The target is a DinB family protein from Flavobacteriales.

Target sequence: MVRSTEGERMYGLFEDLYAGTPWLGVNIMSNLRTITASKAAARPLENCNTIWEIVHHMIRWRENVLKRVQDNVLETPQHNYIQEVVDTSLEAWQATLEELKNNQSDWKSFLESVTEQDLHKMYEPNRQDYYKHIHGILQHDAYHLGQIILLLKFV

Starting minibinder sequence: SLEEIEELLEIVEEFYQGFEDYLDNPDKKDDFVDLLDRYDKENPEDEVVKFLVASLKKAIKYFEKGDDDAADIALMFLEGLIDVLQDFIDANN

All structures and effects on binding described here are computational predictions, not measurements.

The starting design is the initial reference, and the first variant introduces G80A/L81I in its helix 4. G80 lies lightly against target Y143 and Q147, and L81 rests on target G146 and L150. With the reference as the baseline, the pair lowers predicted affinity and is dropped. A80 presses on target Y143 and G146, while I81 keeps only target L150. An added methyl group may hold the helices apart, or the branched isoleucine may fit less well.

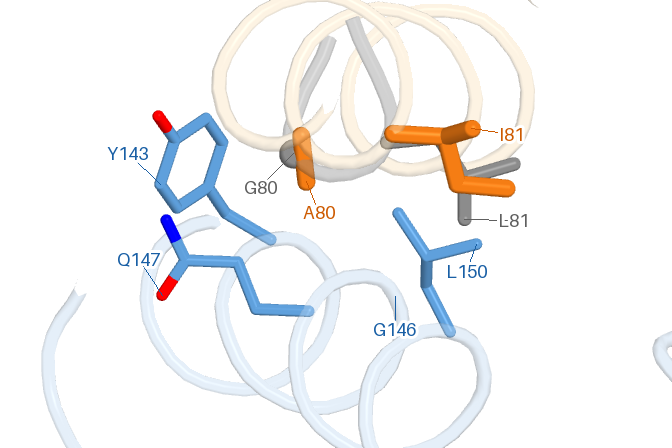
G80A/L81I beside target Y143, G146, Q147 and L150, with old side chains in gray, new ones in orange and target residues in blue. Throughout, dashed lines are the polar contacts of just the one model drawn; a bond that most other predictions lack is treated as absent in the text.

In F51M/I73K/L85Q, the original F51 covers target L24, G25 and V26, I73 meets target W23 and A142, and L85 meets target L150. Applied to the reference, these edits strongly disfavor predicted binding. The binder can no longer be placed reliably. Putting charged and polar groups at hydrophobic contacts is a plausible cause, though no single edit can be blamed.

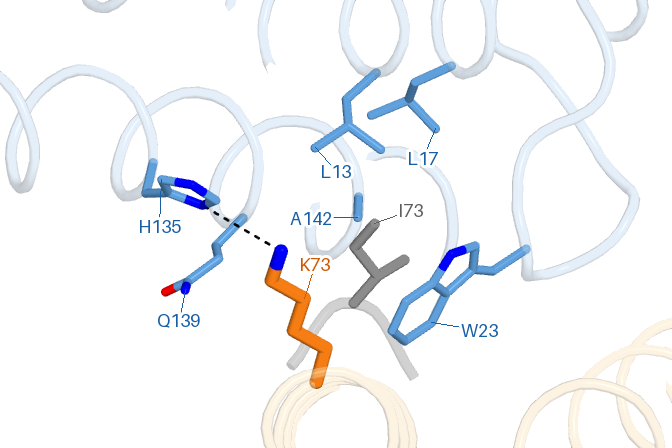
I73K with target L13, L17, W23, H135, Q139 and A142.

D87K/F88M changes D87, which grazes target C48, and F88, which leans on target L45. Modelled binding improves, and this variant becomes the reference. K87 lies against target N47 and C48 and makes a backbone hydrogen bond to N47, while M88 keeps target L45 and adds L150 and F154. The long, flexible side chains may bridge the target's loop and helix better, although their contributions are not separated.

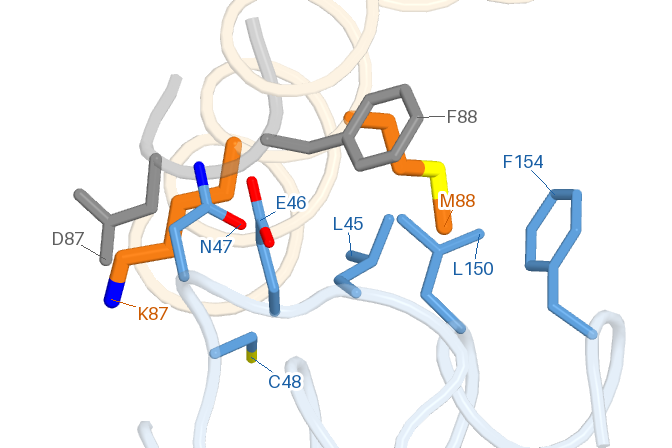
D87K/F88M with target L45, N47, C48, L150 and F154.

D72L/G80K replaces D72, which hydrogen-bonds to target H135 and contacts Q139, and G80, which skims target Y143, G146 and Q147. Relative to the reference, the pair sharply lowers predicted affinity. The binder shifts: L72 finds no lasting partner, K80 lies on target Y143, and binder D67 loses its salt bridge to target R9. As with alanine, crowding at position 80 is a likely factor, and the lost hydrogen bond may add to it.

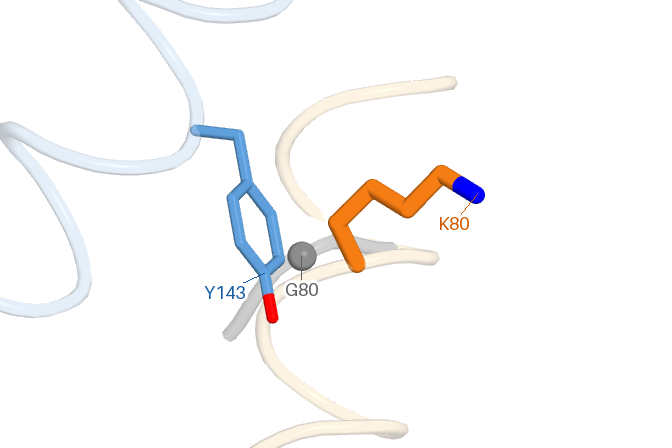
G80K beside target Y143, with the old binder laid onto the new pose.

L81T/L85W/A91N alters L81, on target G146 and L150, L85, also on L150, and A91, at the edge of target L45 and N47. The combination is computed to disfavor binding strongly. T81 retains only target G146, W85 stays on target L150, and N91 remains peripheral. A small polar residue and a bulky ring probably enclose target L150 less well than the leucines do.

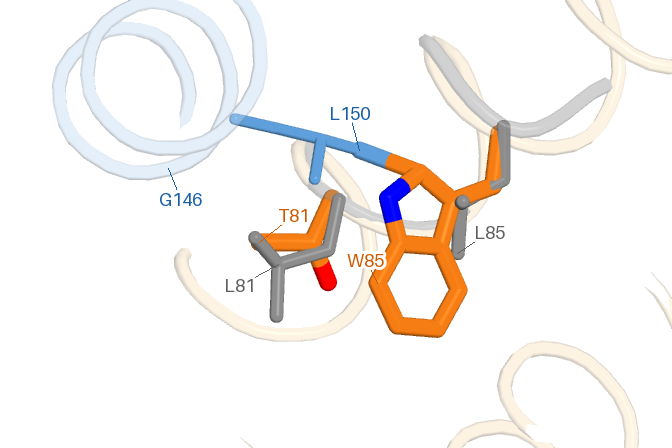
L81T/L85W with target G146 and L150.

In A70F/M76H/G80T, the original A70 touches target W23, M76 lies along target Q139 and Y143, and G80 faces target Y143, G146 and Q147. Predicted binding deteriorates severely, and no dependable arrangement of the complex emerges. Added bulk at positions 70 and 80 may prevent a close approach, but there are no reliable contacts to confirm this.

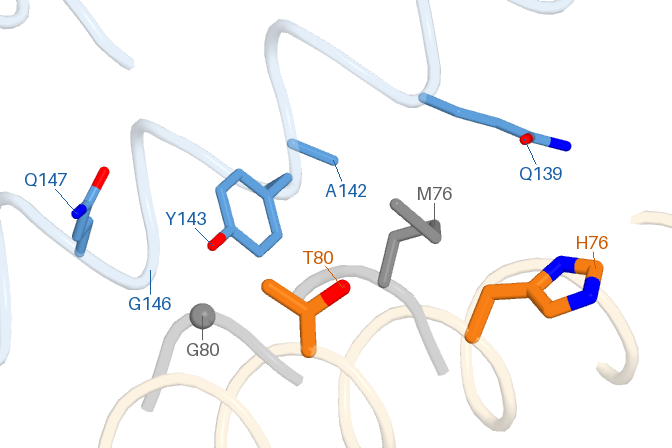
M76H/G80T with target Q139, A142, Y143, G146 and Q147.

F51M/K58N/Y62G lies in helix 3, where F51 contacts target G25 and V26, and K58 and Y62 both touch target W23. Against the reference, these edits raise predicted affinity, and they join D87K/F88M in a new reference. M51 spans target V26 and I149, N58 hydrogen-bonds to the backbone of target W23, and G62 hardly reaches that tryptophan. Target W23 trades its contacts with binder A59, I73 and A74 for contact with binder K65 and a hydrogen bond to binder D67. Binder E47 also gains a salt bridge to target K153. Removing the tyrosine ring may let the tryptophan settle differently, although the gain belongs to the edits as a set.

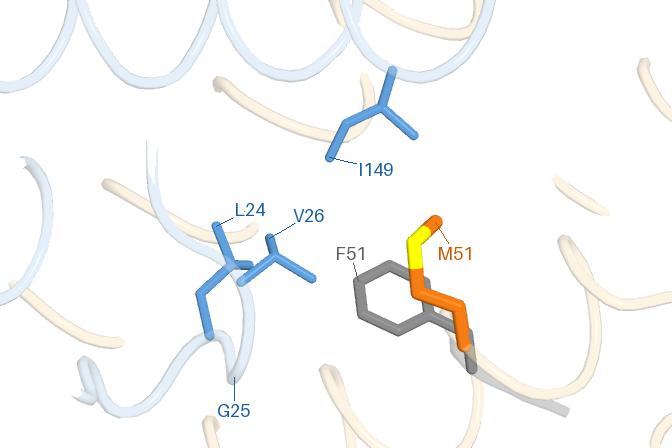
F51M with target L24, G25, V26 and I149.

G62A/E79A/V84A changes G62 near target W23, E79 on target Y143, and V84 among target Q147, L150 and L151. Applied to the reference, it disfavors modelled binding. A79 keeps its partner, but A84 no longer reaches target L151. A62 now touches target W23, which loses binder K65 and D67. Both refilling the space beside the tryptophan and shortening the valine could contribute.

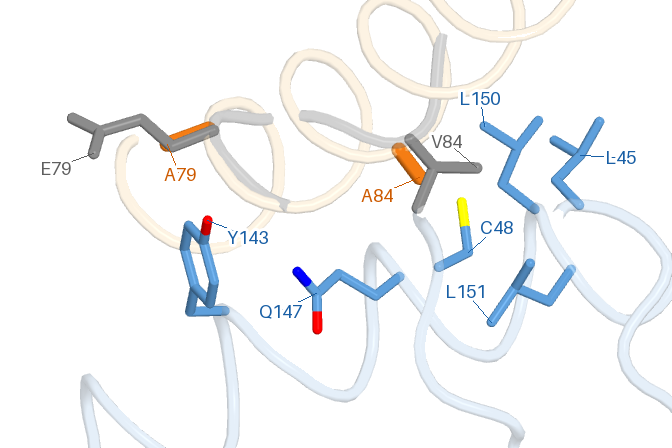
E79A/V84A with target Y143, Q147, L150 and L151.

M51F/N58S/A70K replaces M51, on target V26 and I149, along with N58 and A70, both on target W23. Computed binding deteriorates. F51 covers target L24, G25 and V26 but misses I149, S58 preserves the backbone hydrogen bond, and K70 contacts target L13 and W23. Binder K65 and D67 again lose the tryptophan, so a disturbed site around it is one possible explanation.

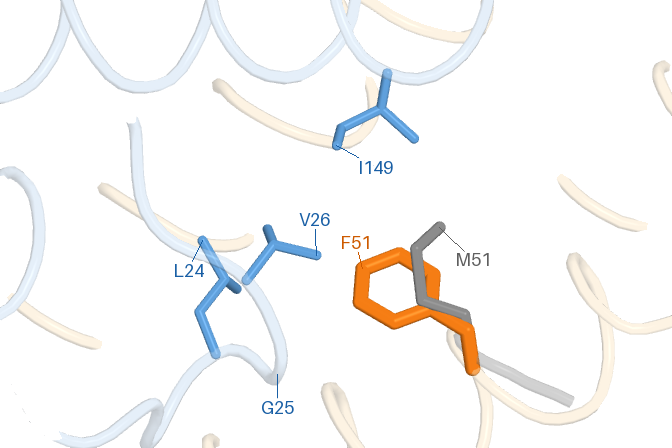
M51F with target L24, G25, V26 and I149.

In Y39L/A59I/M76A, the original Y39 has no persistent target contact, A59 brushes target W23, and M76 rests on target Q139 and Y143. The edits keep predicted affinity near baseline, and the reference stands. L39 remains uninvolved, I59 contacts target W23 and L24, and A76 keeps the methionine's partners. Binder N58 loses its hydrogen bond, so either gains offset losses or these interactions matter little.

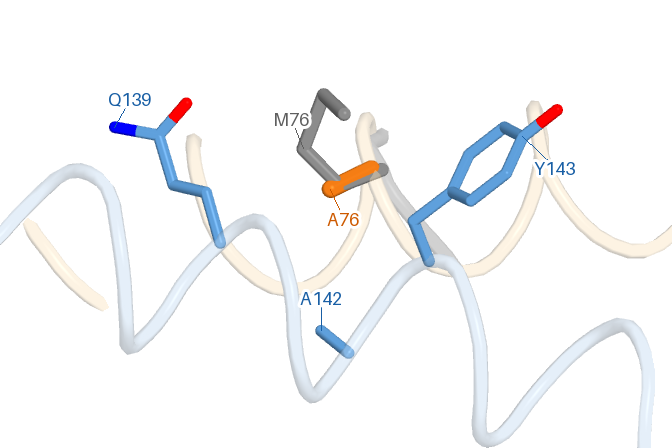
M76A with target Q139, A142 and Y143.

F15I/V48M/D72L changes F15, which has no regular target partner, V48, on target K153, and D72, which now only grazes target Q139. The set is predicted to be binding-neutral and is not kept. M48 adds target L150 and L72 settles on target Q139, but binder E47 loses its salt bridge and binder M51 loses target I149. The new packing may simply balance these losses.

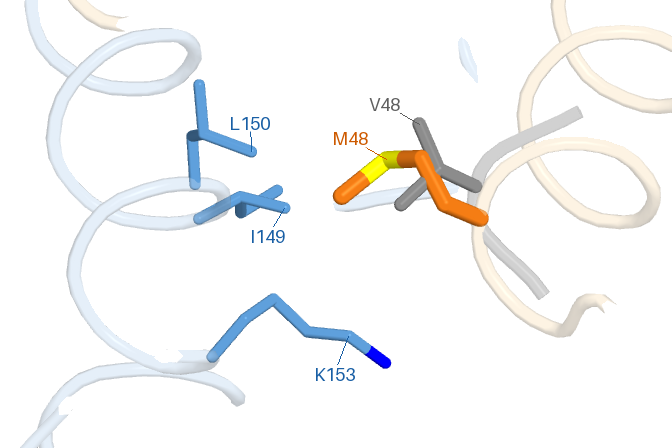
V48M with target I149, L150 and K153.

A70S/M76A edits A70, on target W23, and M76, on target Q139 and Y143. Modelled binding remains comparable, leaving the reference in place. S70 still touches the tryptophan, while A76 keeps only target Q139. The hydrogen bonds from binder N58 and D67 to target W23 disappear, which suggests that neither they nor the full methionine side chain are essential.

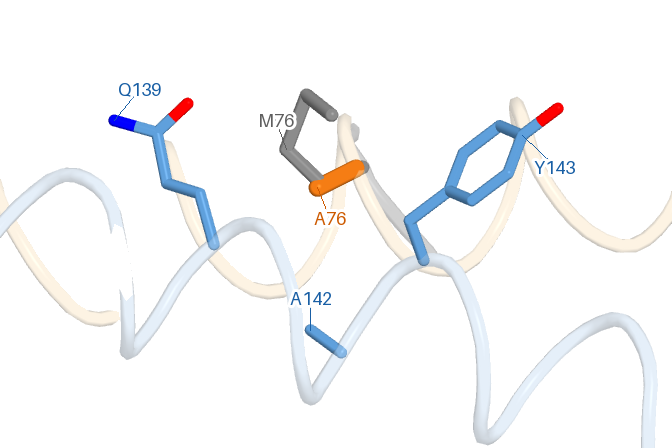
M76A beside target Q139, A142 and Y143.

D69P/M76A pairs the same truncation with an edit at D69, which forms a salt bridge to target R9, hydrogen-bonds to target H135, touches target L13 and sits near the like charge of target E6. Expected affinity stays at baseline, and the edits are not retained. P69 lies against target L13 and H135, and A76 contacts target Q139 and Y143. Relief of repulsion may compensate for the lost polar bonds, and proline is often tolerated near the start of a helix.

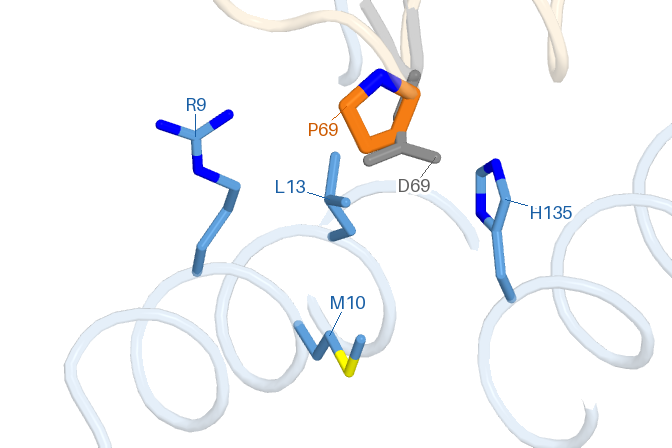
D69P with target R9, M10, L13 and H135.

E6K/D72L changes the binder's own E6, which makes no sustained target contact, and D72, at the margin of target Q139. Applied to the reference, the pair is computed to be neutral and is set aside. K6 stays uninvolved, and L72 rests on target Q139. This repeated tolerance of D72L points to G80K as the likelier problem in D72L/G80K, although D72 was more engaged in that earlier reference.

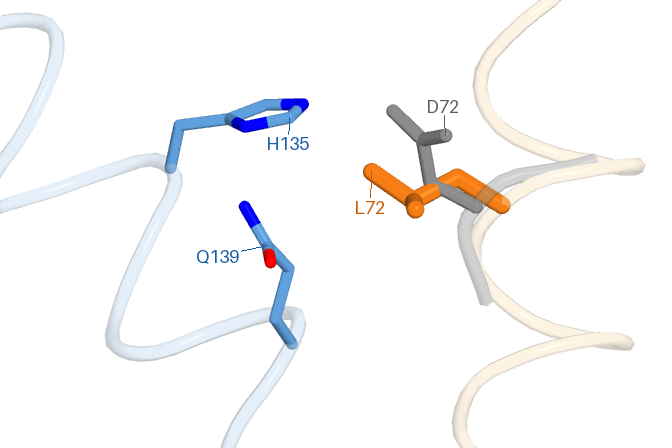
D72L with target H135 and Q139.

In E13S/Q17R/L81I, binder E13 and Q17 have no stable target partners, while L81 contacts target G146 and L150. Predicted binding remains comparable, and the reference is unchanged. S13 and R17 gain no partners, and I81 keeps only target G146. Isoleucine thus seems acceptable here, suggesting that G80A caused the loss in the first variant, albeit in a different background.

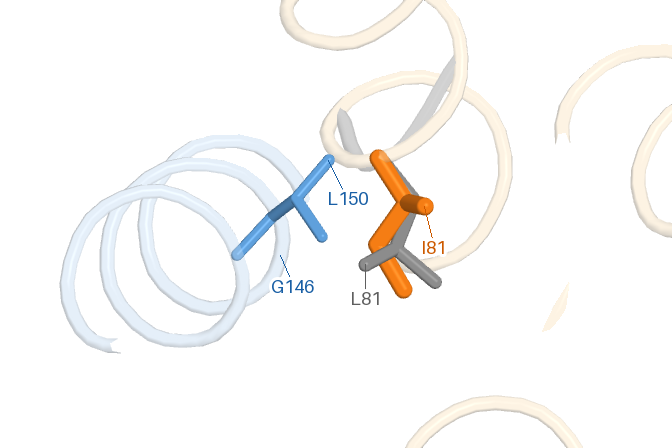
L81I with target G146 and L150.

G62F/M76L/E79Q replaces G62 beside target W23, M76 on target Q139 and Y143, and E79 on target Y143. Compared with the reference, it lowers modelled affinity. L76 and Q79 keep the same partners, while F62 contacts target W23, which loses binder K65 and D67. The resemblance to G62A suggests that a side chain here obstructs the tryptophan, but both variants also remove the charge of binder E79.

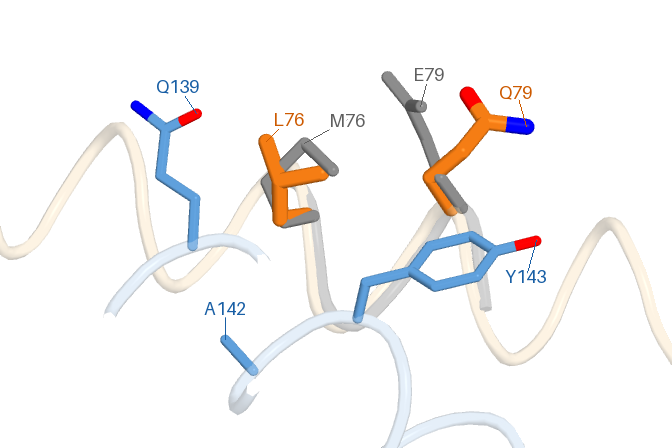
M76L/E79Q with target Q139, A142 and Y143.

S55F/N58M/G80H changes S55 and N58, which hydrogen-bond to the backbones of target L24 and W23 respectively, and G80, close to target Y143, G146 and Q147. These edits strongly disfavor predicted binding, and the binder's position becomes uncertain. The new side chains at 55 and 58 cannot make those bonds, and rings at 55 and 80 probably crowd the target.

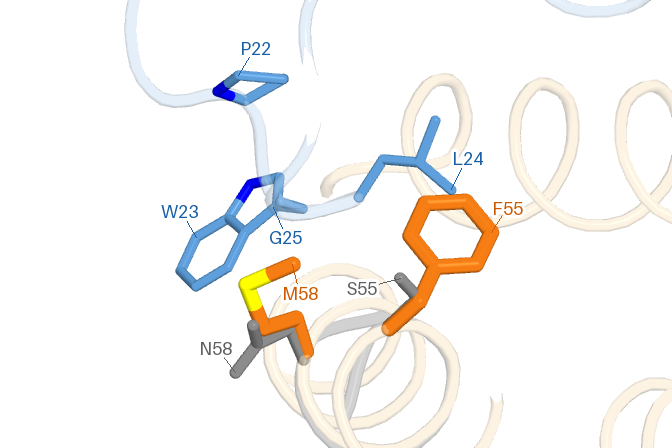
S55F/N58M with target P22, W23, L24 and G25, with the variant laid onto the earlier design's pose.

The best design overall carries F51M/K58N/Y62G/D87K/F88M. It is predicted to bind far better than the starting design, and its interface is modelled with confidence.

Final sequence: SLEEIEELLEIVEEFYQGFEDYLDNPDKKDDFVDLLDRYDKENPEDEVVKMLVASLKNAIKGFEKGDDDAADIALMFLEGLIDVLQKMIDANN

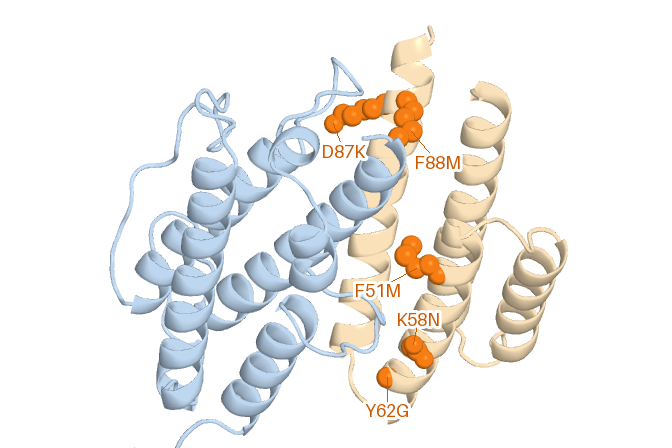
The final complex, with the target in pale blue, the binder in pale orange and side chains that differ from the start as orange spheres.

The predictions favor a binder that lays a hydrophobic helix face along the target from L138 to F154. Binder I73, F77, L81, V84 and L85 supply that face, and the flexible pair K87 and M88 extends it to the target loop at L45, N47 and C48. Glycine appears best at binder position 80, since every variant replacing it fares worse, though always alongside other edits. On helix 3, the favored combination is methionine at 51 reaching target V26 and I149, small polar residues at 55 and 58 facing the backbone of target L24 and W23, and glycine at 62 leaving room for the tryptophan.

At the rim, acidic binder residues pair with target R9 and K153, but these salt bridges seem individually replaceable, and binder positions 69, 72 and 76 accept proline, leucine and alanine respectively. The predictions argue against added bulk at binder positions 55, 62 and 80, against polar or charged residues at 73, 81 and 85, and against shrinking V84 or enlarging L85, with each caution inferred from combined edits.